# Designing a minibinder against an Actinoalloteichus polyketide cyclase

The target is an Actinoalloteichus protein annotated as polyketide cyclase / dehydrase and lipid transport, or possibly one domain of it.

Target sequence: MSGANSVAAEWISYLDSQAVELSVEVAAERIALVGGRSDVAAAVRVEVARTDTADLLDMLGRGRFLDLPAVQDGEPRRLRLERQATGVEVAVLRLRHDDLVARWLVAARYVPALLAALRNALTELDTREALAGLEVS

Starting minibinder: RIREYEEYDDYVDVYFEFENRNGDEKSVQIRRYYDDDDRDDEYNLRYRADDRDDYDDFRDYLARNYPGLRYDGDRLDRRNFDDGWDDFFDDLRR

Predicted starting complex, target first:
Amino acid sequence: MSGANSVAAEWISYLDSQAVELSVEVAAERIALVGGRSDVAAAVRVEVARTDTADLLDMLGRGRFLDLPAVQDGEPRRLRLERQATGVEVAVLRLRHDDLVARWLVAARYVPALLAALRNALTELDTREALAGLEVS
Amino acid sequence: RIREYEEYDDYVDVYFEFENRNGDEKSVQIRRYYDDDDRDDEYNLRYRADDRDDYDDFRDYLARNYPGLRYDGDRLDRRNFDDGWDDFFDDLRR
């Protein structure tokens, strides 16, 4: 994990909610959101393409609803964001039946930190691309 | 109905206008990027709406008014979904 790019969030399930850390990670040409639950063996890691990050930033800033393609465990998924009175809900869904893989609520007071983490991740991607360009001539 | 279609170098935006469940005119934007062909066409679409209810009403509107366009998880016919959206975007470019 590069950098300390995490925010507090709630993992929402059918019966309860649990406090988790929602992290932003940088991968090759992609940005990942990673959130864990104490009763799940592994965190859910969902990736979106670099080209979709502008829409994601806009959604966190002022958007109301956004549905994007994503990848989780090498499988196609949907990343769905919905603004609520209390914050922004972020869901990872399977394509069939809109079955829930993960649902996180980022409270309104933490949304600016998540937005900053995403901007930092984009800056890191741009830096990596620039450095790679300098080595390849 | 299709209110607007805007084409850019890397993607195309389509704005649908329809009546929601309350009789209000609403819009949903669909964005499709060019050269997004590495996996399944069904998840190369991006949706923007004013809220979840408008998005849900839009899916019902599509089913009624554009039978070649699908987003039906239980009965997803991948071939018909891909062919329908490809034909739709091809027709927009004419």

All structures and binding changes here are computed rather than measured, reflecting how a structure prediction model rates each mutant's interface.

## Mutant 1

Problem: The binder's L45, in its fourth strand, makes a backbone hydrogen bond to target R78, while its R48 forms salt bridges with target D55 and D58. What do L45F and R48N do?

Solution: They are predicted to impair binding severely. The model cannot place this mutant reliably, so neither substitution can be singled out. The starting design remains the baseline.

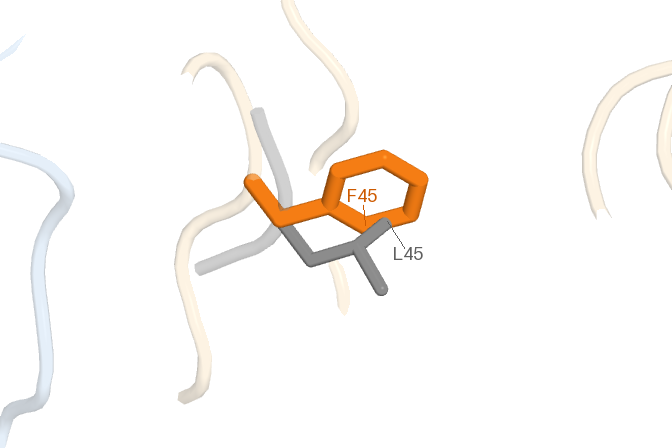
L45F, with no target residue near enough to draw; close-ups show old side chains in gray, new ones in orange and target residues in blue. Throughout, dashed lines are the polar contacts of just the one model drawn; some don't hold up in repeat predictions, and the text doesn't count them.

## Mutant 2

Problem: Binder A49 pairs backbone to backbone with target F65 and rests against it. What if A49L accompanies R48S, which removes the charge facing target D55 and D58?

Solution: Affinity is expected to fall sharply, and both are discarded. No dependable complex emerges. Leucine may crowd the strand pairing, though serine could also be responsible.

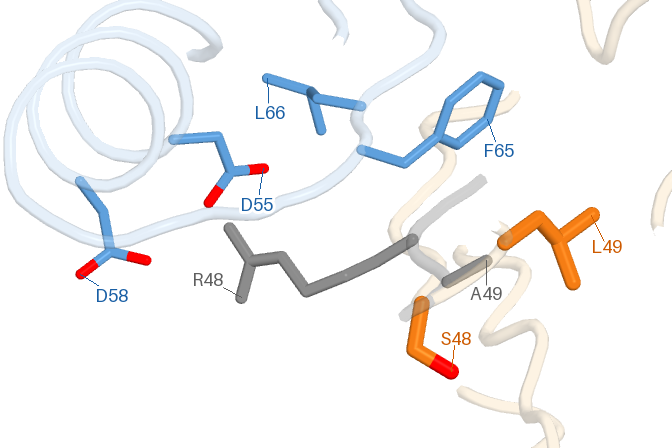
R48S and A49L, overlaid on the baseline pose, near target D55, D58, F65 and L66.

## Mutant 3

Problem: In a binder loop, D40 has no lasting target contact and E42 only grazes target R78 and L95. How do D40E and E42D fare?

Solution: The mutant badly underperforms in silico and is dropped. Its placement becomes uncertain although both charges are preserved, a result the sparse original contacts do not explain.

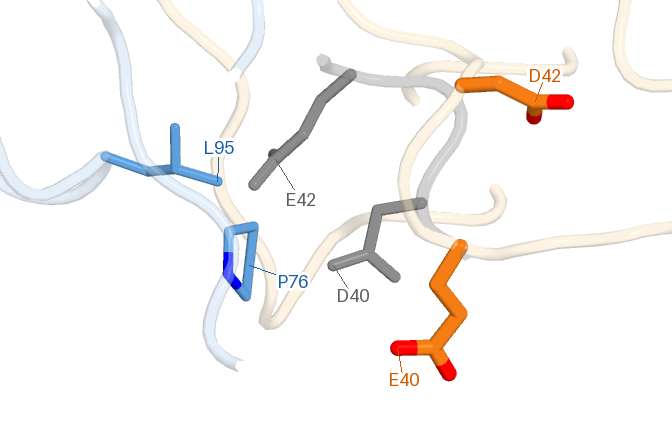
D40E and E42D, overlaid on the baseline pose, near target P76 and L95.

## Mutant 4

Problem: Binder R46 forms a salt bridge with target D52 and lies against L68 and P69. Y55, in the binder's first helix, leans on target F65. What follows from R46K with Y55L?

Solution: The pair is far inferior by the score, with no trustworthy binding mode, and is set aside. Lysine keeps the charge whereas leucine gives up the ring, so lost aromatic packing is a plausible cause.

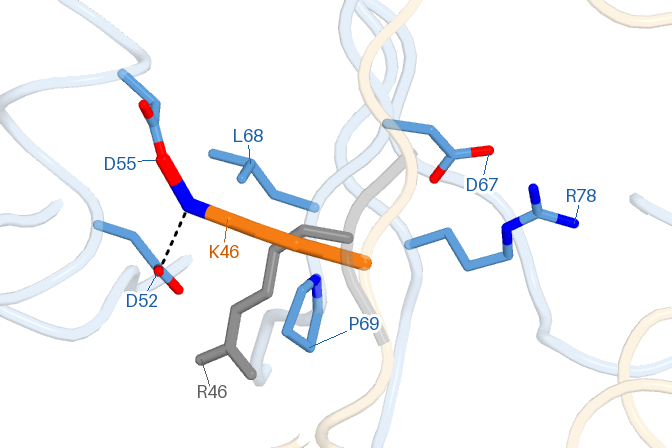
R46K among target D52, D55, L68 and P69.

## Mutant 5

Problem: Two binder loops are involved here: Y43 sits against target P76 and L95, and D74 touches and hydrogen bonds to target H97. What about Y43W and D74T?

Solution: A steep loss of binding is predicted, so the baseline stands. The model finds no convincing arrangement. Tryptophan may be too bulky for this patch, but its effect cannot be separated from threonine's.

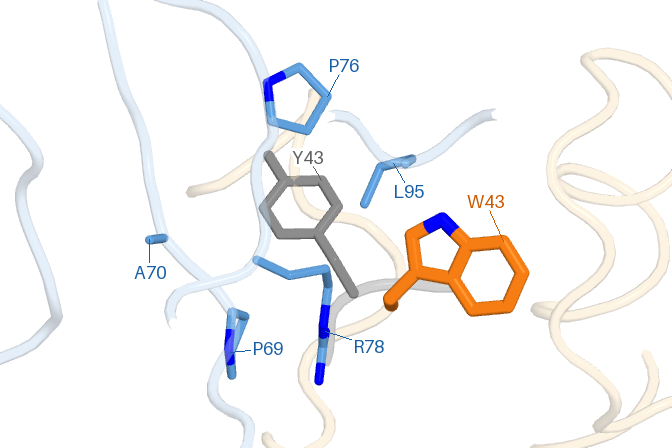
Y43W near target P69, P76, R78 and L95.

## Mutant 6

Problem: Y33, in the binder's third strand, lies on target T51 and hydrogen bonds to its backbone. How does Y33R behave alongside A49M, opposite target F65?

Solution: Together they are predicted to diminish binding greatly, and neither is kept. The complex is again unresolved. A second large replacement for A49 suggests that space beside the paired backbones is limited.

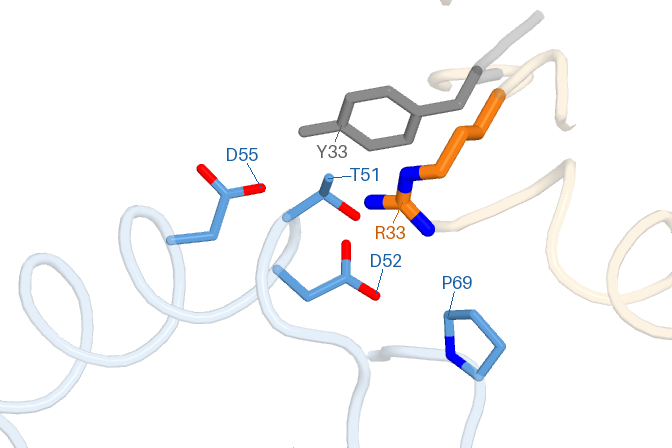
Y33R, overlaid on the baseline pose, near target T51, D52, D55 and P69.

## Mutant 7

Problem: Binder R52, in the first helix, touches target F65 and E82 but lies near the like-charged target R80. What happens when R52S joins R46K, at the salt bridge to target D52?

Solution: This mutant plainly underperforms in silico and is not adopted. Binder K46 bridges to target D52 and D55 and touches L66 and L68, but no longer P69. Binder S52 stays on target F65 and hydrogen bonds to E82. Elsewhere, binder Y55 gains contact with target D67, and binder D74 loses its bond to target H97. Perhaps the arginines' reach and broad packing surfaces outweigh the new polar contacts.

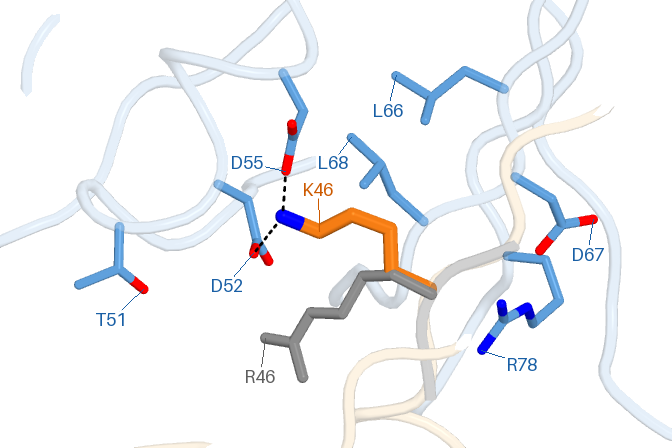
R46K with target D52, D55, L66 and L68.

## Mutant 8

Problem: Binder A49 and Y55 both rest on target F65. What is the effect of A49N with Y55A?

Solution: They are expected to reduce affinity drastically and are rejected. No reliable pose is found. Adding a polar amide and removing a ring probably leaves target F65 with poorer nonpolar cover.

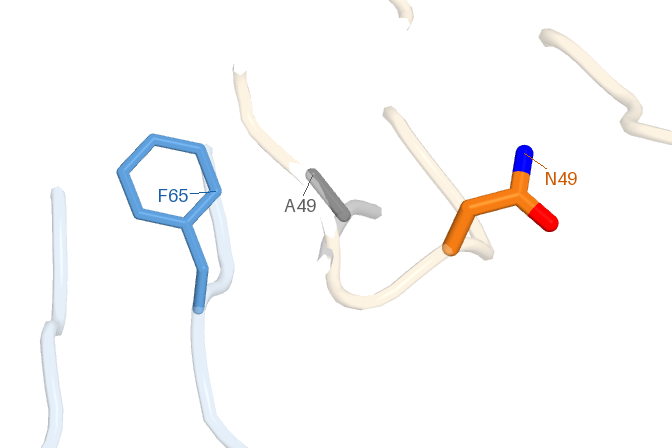
A49N beside target F65.

## Mutant 9

Problem: Binder Y43 covers target P76 and L95, and binder Y55 meets target F65. Where do Y43D and Y55Q lead?

Solution: Binding is predicted to suffer heavily, leaving the baseline unchanged. The model cannot settle on a complex. Both substitutions put polar groups against nonpolar target side chains, which probably costs favorable burial.

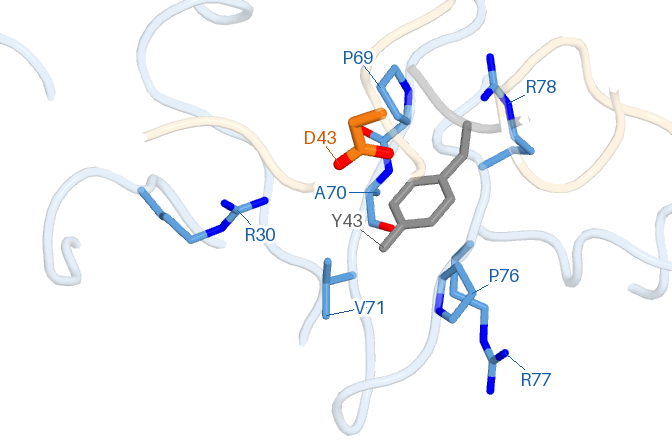
Y43D, overlaid on the baseline pose, near target P69, P76, R77 and R78.

## Mutant 10

Problem: Binder A49 pairs with target F65, and binder D74 bonds to target H97. How do two hydrophobic substitutions, A49I and D74L, compare with the baseline?

Solution: By the score they are much inferior, and neither is retained. The binding mode is uncertain. Isoleucine generally suits strands, but its branched side chain may not fit where alanine does.

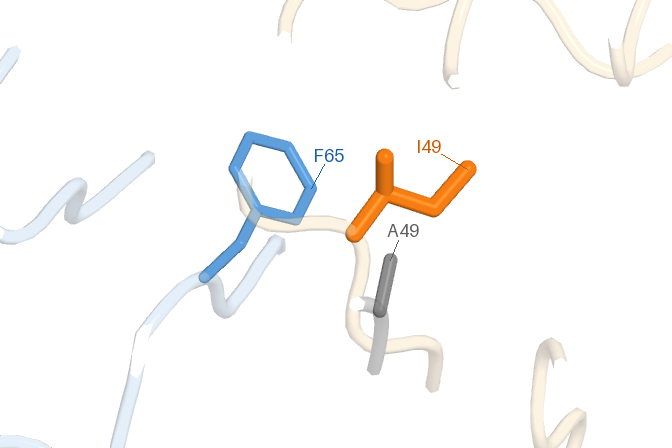
A49I, overlaid on the baseline pose, beside target F65.

## Mutant 11

Problem: Binder E42 brushes target R78 and L95, while binder Y55 contacts target F65. What comes of E42W and Y55W?

Solution: The double tryptophan mutant underperforms by a wide margin in silico and is abandoned. It has no credible docked structure. Position 55 is still aromatic, so ring size may matter, unless the loop substitution is responsible.

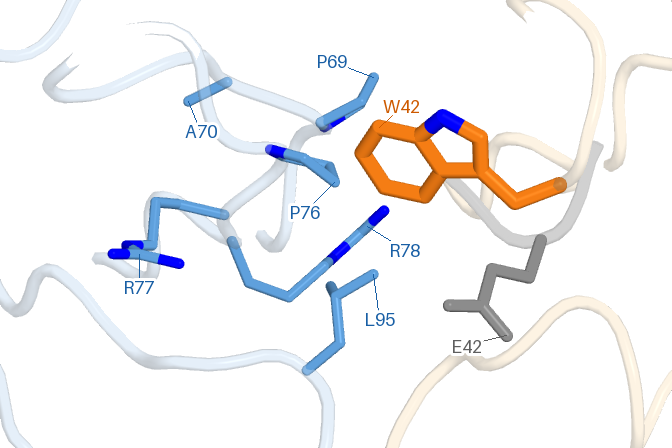
E42W near target P76, R77, R78 and L95.

## Mutant 12

Problem: Suppose E42F replaces the binder acid that skims target R78 and L95, and A49K replaces the alanine against target F65. What results?

Solution: The substitutions are predicted to impair binding profoundly, and the baseline holds. Without a reliable pose the cause is open, though a long, charged lysine seems ill suited to a small nonpolar site.

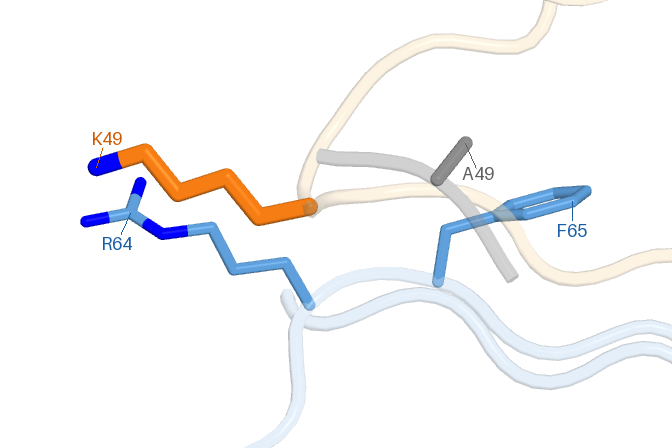
A49K, overlaid on the baseline pose, near target R64 and F65.

## Mutant 13

Problem: Y33R alters the binder's contact with target T51, and A49I its contact with target F65. How do they perform together?

Solution: A large drop in affinity is expected, so both are left behind. The model again fails to dock the binder convincingly. Every mutant that enlarges A49 has behaved this way, making that position the stronger suspect.

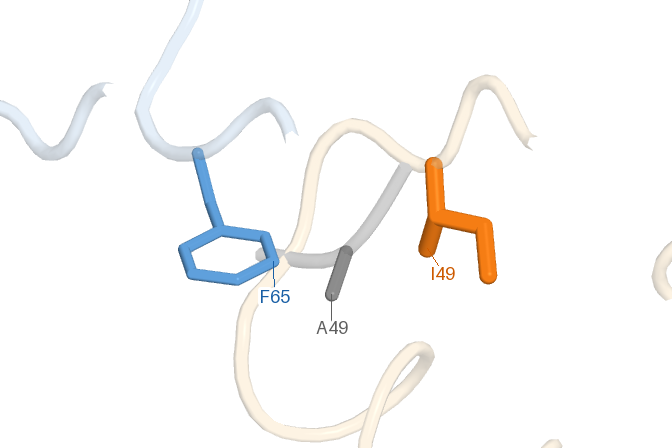
A49I next to target F65.

## Mutant 14

Problem: R59, in the binder's first helix, forms a salt bridge with target D98 while lying near the positive target R80. Binder D74 bonds to target H97. What do R59W and D74N bring?

Solution: They are predicted to diminish binding markedly and are not kept. No well-defined complex forms in the model. Both remove charges facing the same target loop, which may loosen this edge of the interface.

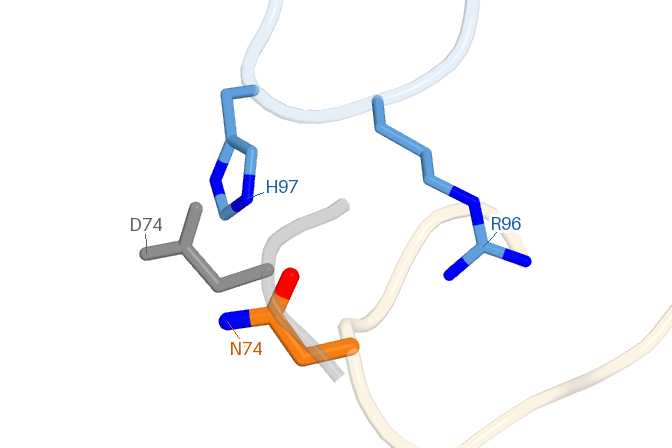
D74N near target R96 and H97.

## Mutant 15

Problem: Binder R48 pairs with the target's acidic D55 and D58, whereas binder F81 sits in a loop without steady target contact. What is the outcome of R48M with F81G?

Solution: This mutant clearly outperforms the starting design in silico and becomes the baseline. Binder M48 gives up the salt bridges and packs against target L66, while G81 makes no lasting contact. Binder Y33 gains a hydrogen bond to target D55, binder Y55 now touches and bonds to target D67, and binder D74 loses its bond to target H97.

Methionine may offer a nonpolar reach that the shorter, polar asparagine and serine lack. However, an indirect contribution from glycine cannot be excluded.

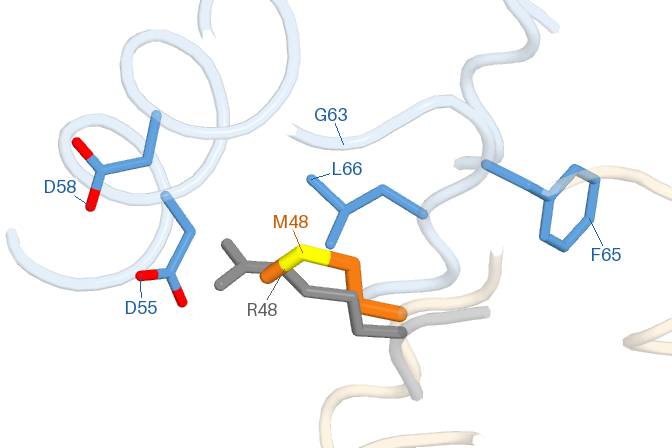
R48M among target D55, D58, F65 and L66.

## Mutant 16

Problem: In this baseline, binder Y33 rests on target T51 and hydrogen bonds to target D55. The binder's loop residue D72 has no steady partner. What do Y33R and D72N do?

Solution: Predicted binding is essentially unchanged, so the baseline stays. Binder R33 forms a salt bridge with target D52, and N72 lightly brushes target R78, L95, R96 and D98. Binder Y55 loses its contacts with target D67, so gains and losses may cancel. Arginine is tolerated here, which further implicates the A49 substitutions in mutants 6 and 13.

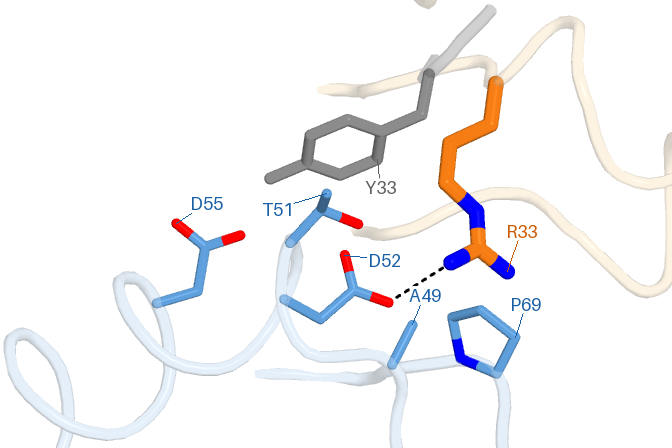
Y33R near target T51, D52 and D55.

## Mutant 17

Problem: Binder R59 sits between attraction to target D98 and repulsion from target R80. Binder Y71, in a loop, has no consistent target contact. How do R59L and Y71L fare?

Solution: Affinity is expected to decline, and the pair is dropped. Neither leucine holds a target contact, and binder Y33 loses its hold on target T51 and D55. As with R59W, the missing salt bridge may cost more than relieving the repulsion returns, although neither substitution is tested alone.

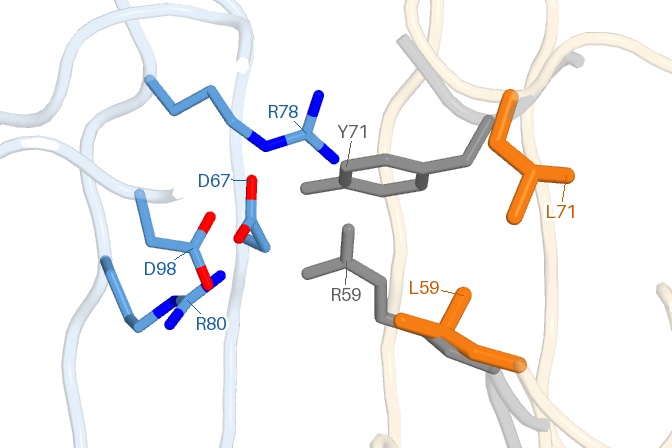
R59L and Y71L near target D67, R78, R80 and D98.

## Mutant 18

Problem: The binder's loop residue N44 barely reaches target P69. Binder Y55 lies against target F65 and D67 and hydrogen bonds to the latter. What follows from N44P and Y55F?

Solution: They are predicted to boost binding substantially and join the baseline. Binder F55 loses the hydrogen bond but packs against target F65, D67 and R80. P44 has no steady contact. Binder R46 shifts from target D55 to a salt bridge with D52 and contact with P69, while binder R52 bridges to target E82. Binder Y33 lets go of target T51 and D55.

A six-membered ring may fit position 55 better than leucine, alanine, glutamine or tryptophan, and may seat more easily without the hydroxyl. Proline could also stiffen the approach to the fourth strand, so the credit cannot be divided.

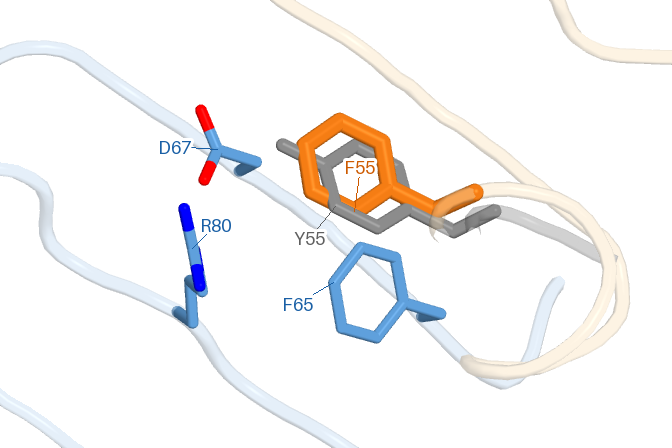
Y55F against target F65, D67 and R80.

## Mutant 19

Problem: Binder Y47 pairs backbone to backbone with target D67 and packs against it. Y15, in the binder's second strand, has no steady target contact. What is the effect of Y15H with Y47F?

Solution: The mutant is far inferior by the score, and the baseline is retained. Binder F47 keeps the same contacts, H15 makes none that last, and binder E42 gains contact with target P76. These contacts do not explain the loss; an effect on the binder's own sheet is possible.

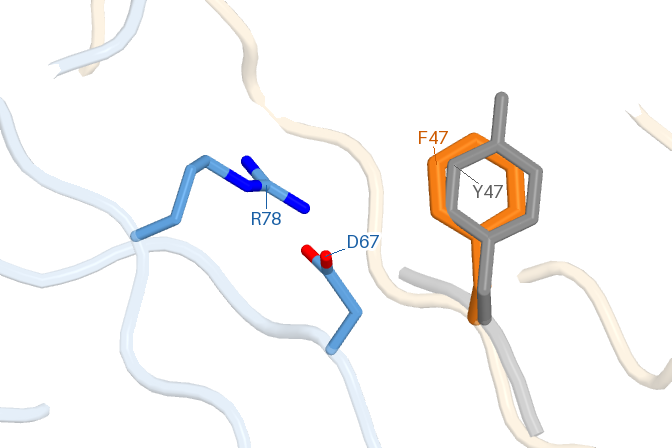
Y47F beside target D67 and R78.

## The resulting design

Mutant 18 is the best overall, carrying N44P, R48M, Y55F and F81G. Its interface is modelled with confidence, and it is predicted to bind far better than the starting design.

Final sequence: RIREYEEYDDYVDVYFEFENRNGDEKSVQIRRYYDDDDRDDEYPLRYMADDRDDFDDFRDYLARNYPGLRYDGDRLDRRNGDDGWDDFFDDLRR

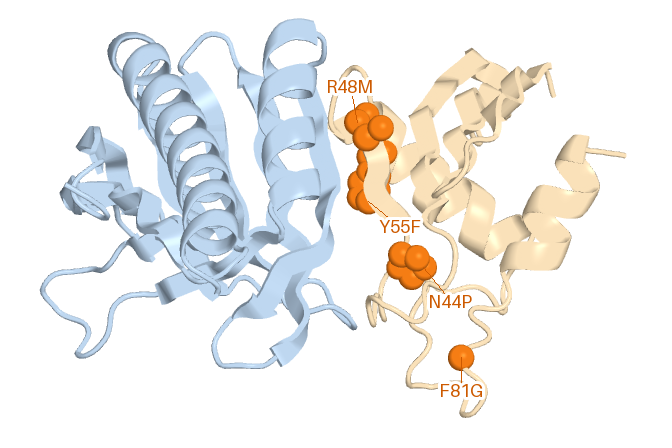
The final complex, with the target pale blue, the binder pale orange and side chains that differ from the start shown as orange spheres.

## What the predictions favor

The predictions favor a binder strand laid along the target's sheet, with backbone hydrogen bonds from binder L45, Y47 and A49 to target R78, D67 and F65, respectively. Nonpolar side chains flank it: binder M48 against target M59 and L66, binder F55 against target F65, D67 and R80, and binder Y43 against target P76 and L95.

Arginines suit the surrounding acids. Binder R31 pairs with target D55, R46 with target D52, R52 with target E82 and E89, and R59 with target D98. Binder Y71 and D72 also lie against target R78, with Y71 hydrogen bonding to target R80.

The predictions argue against enlarging the binder's A49, putting anything tested other than phenylalanine or tyrosine at 55, using short polar residues at 48, or replacing Y43, R46, R52 or R59. Each of these lessons is an inference from paired substitutions, and even conservative changes can carry a large predicted cost.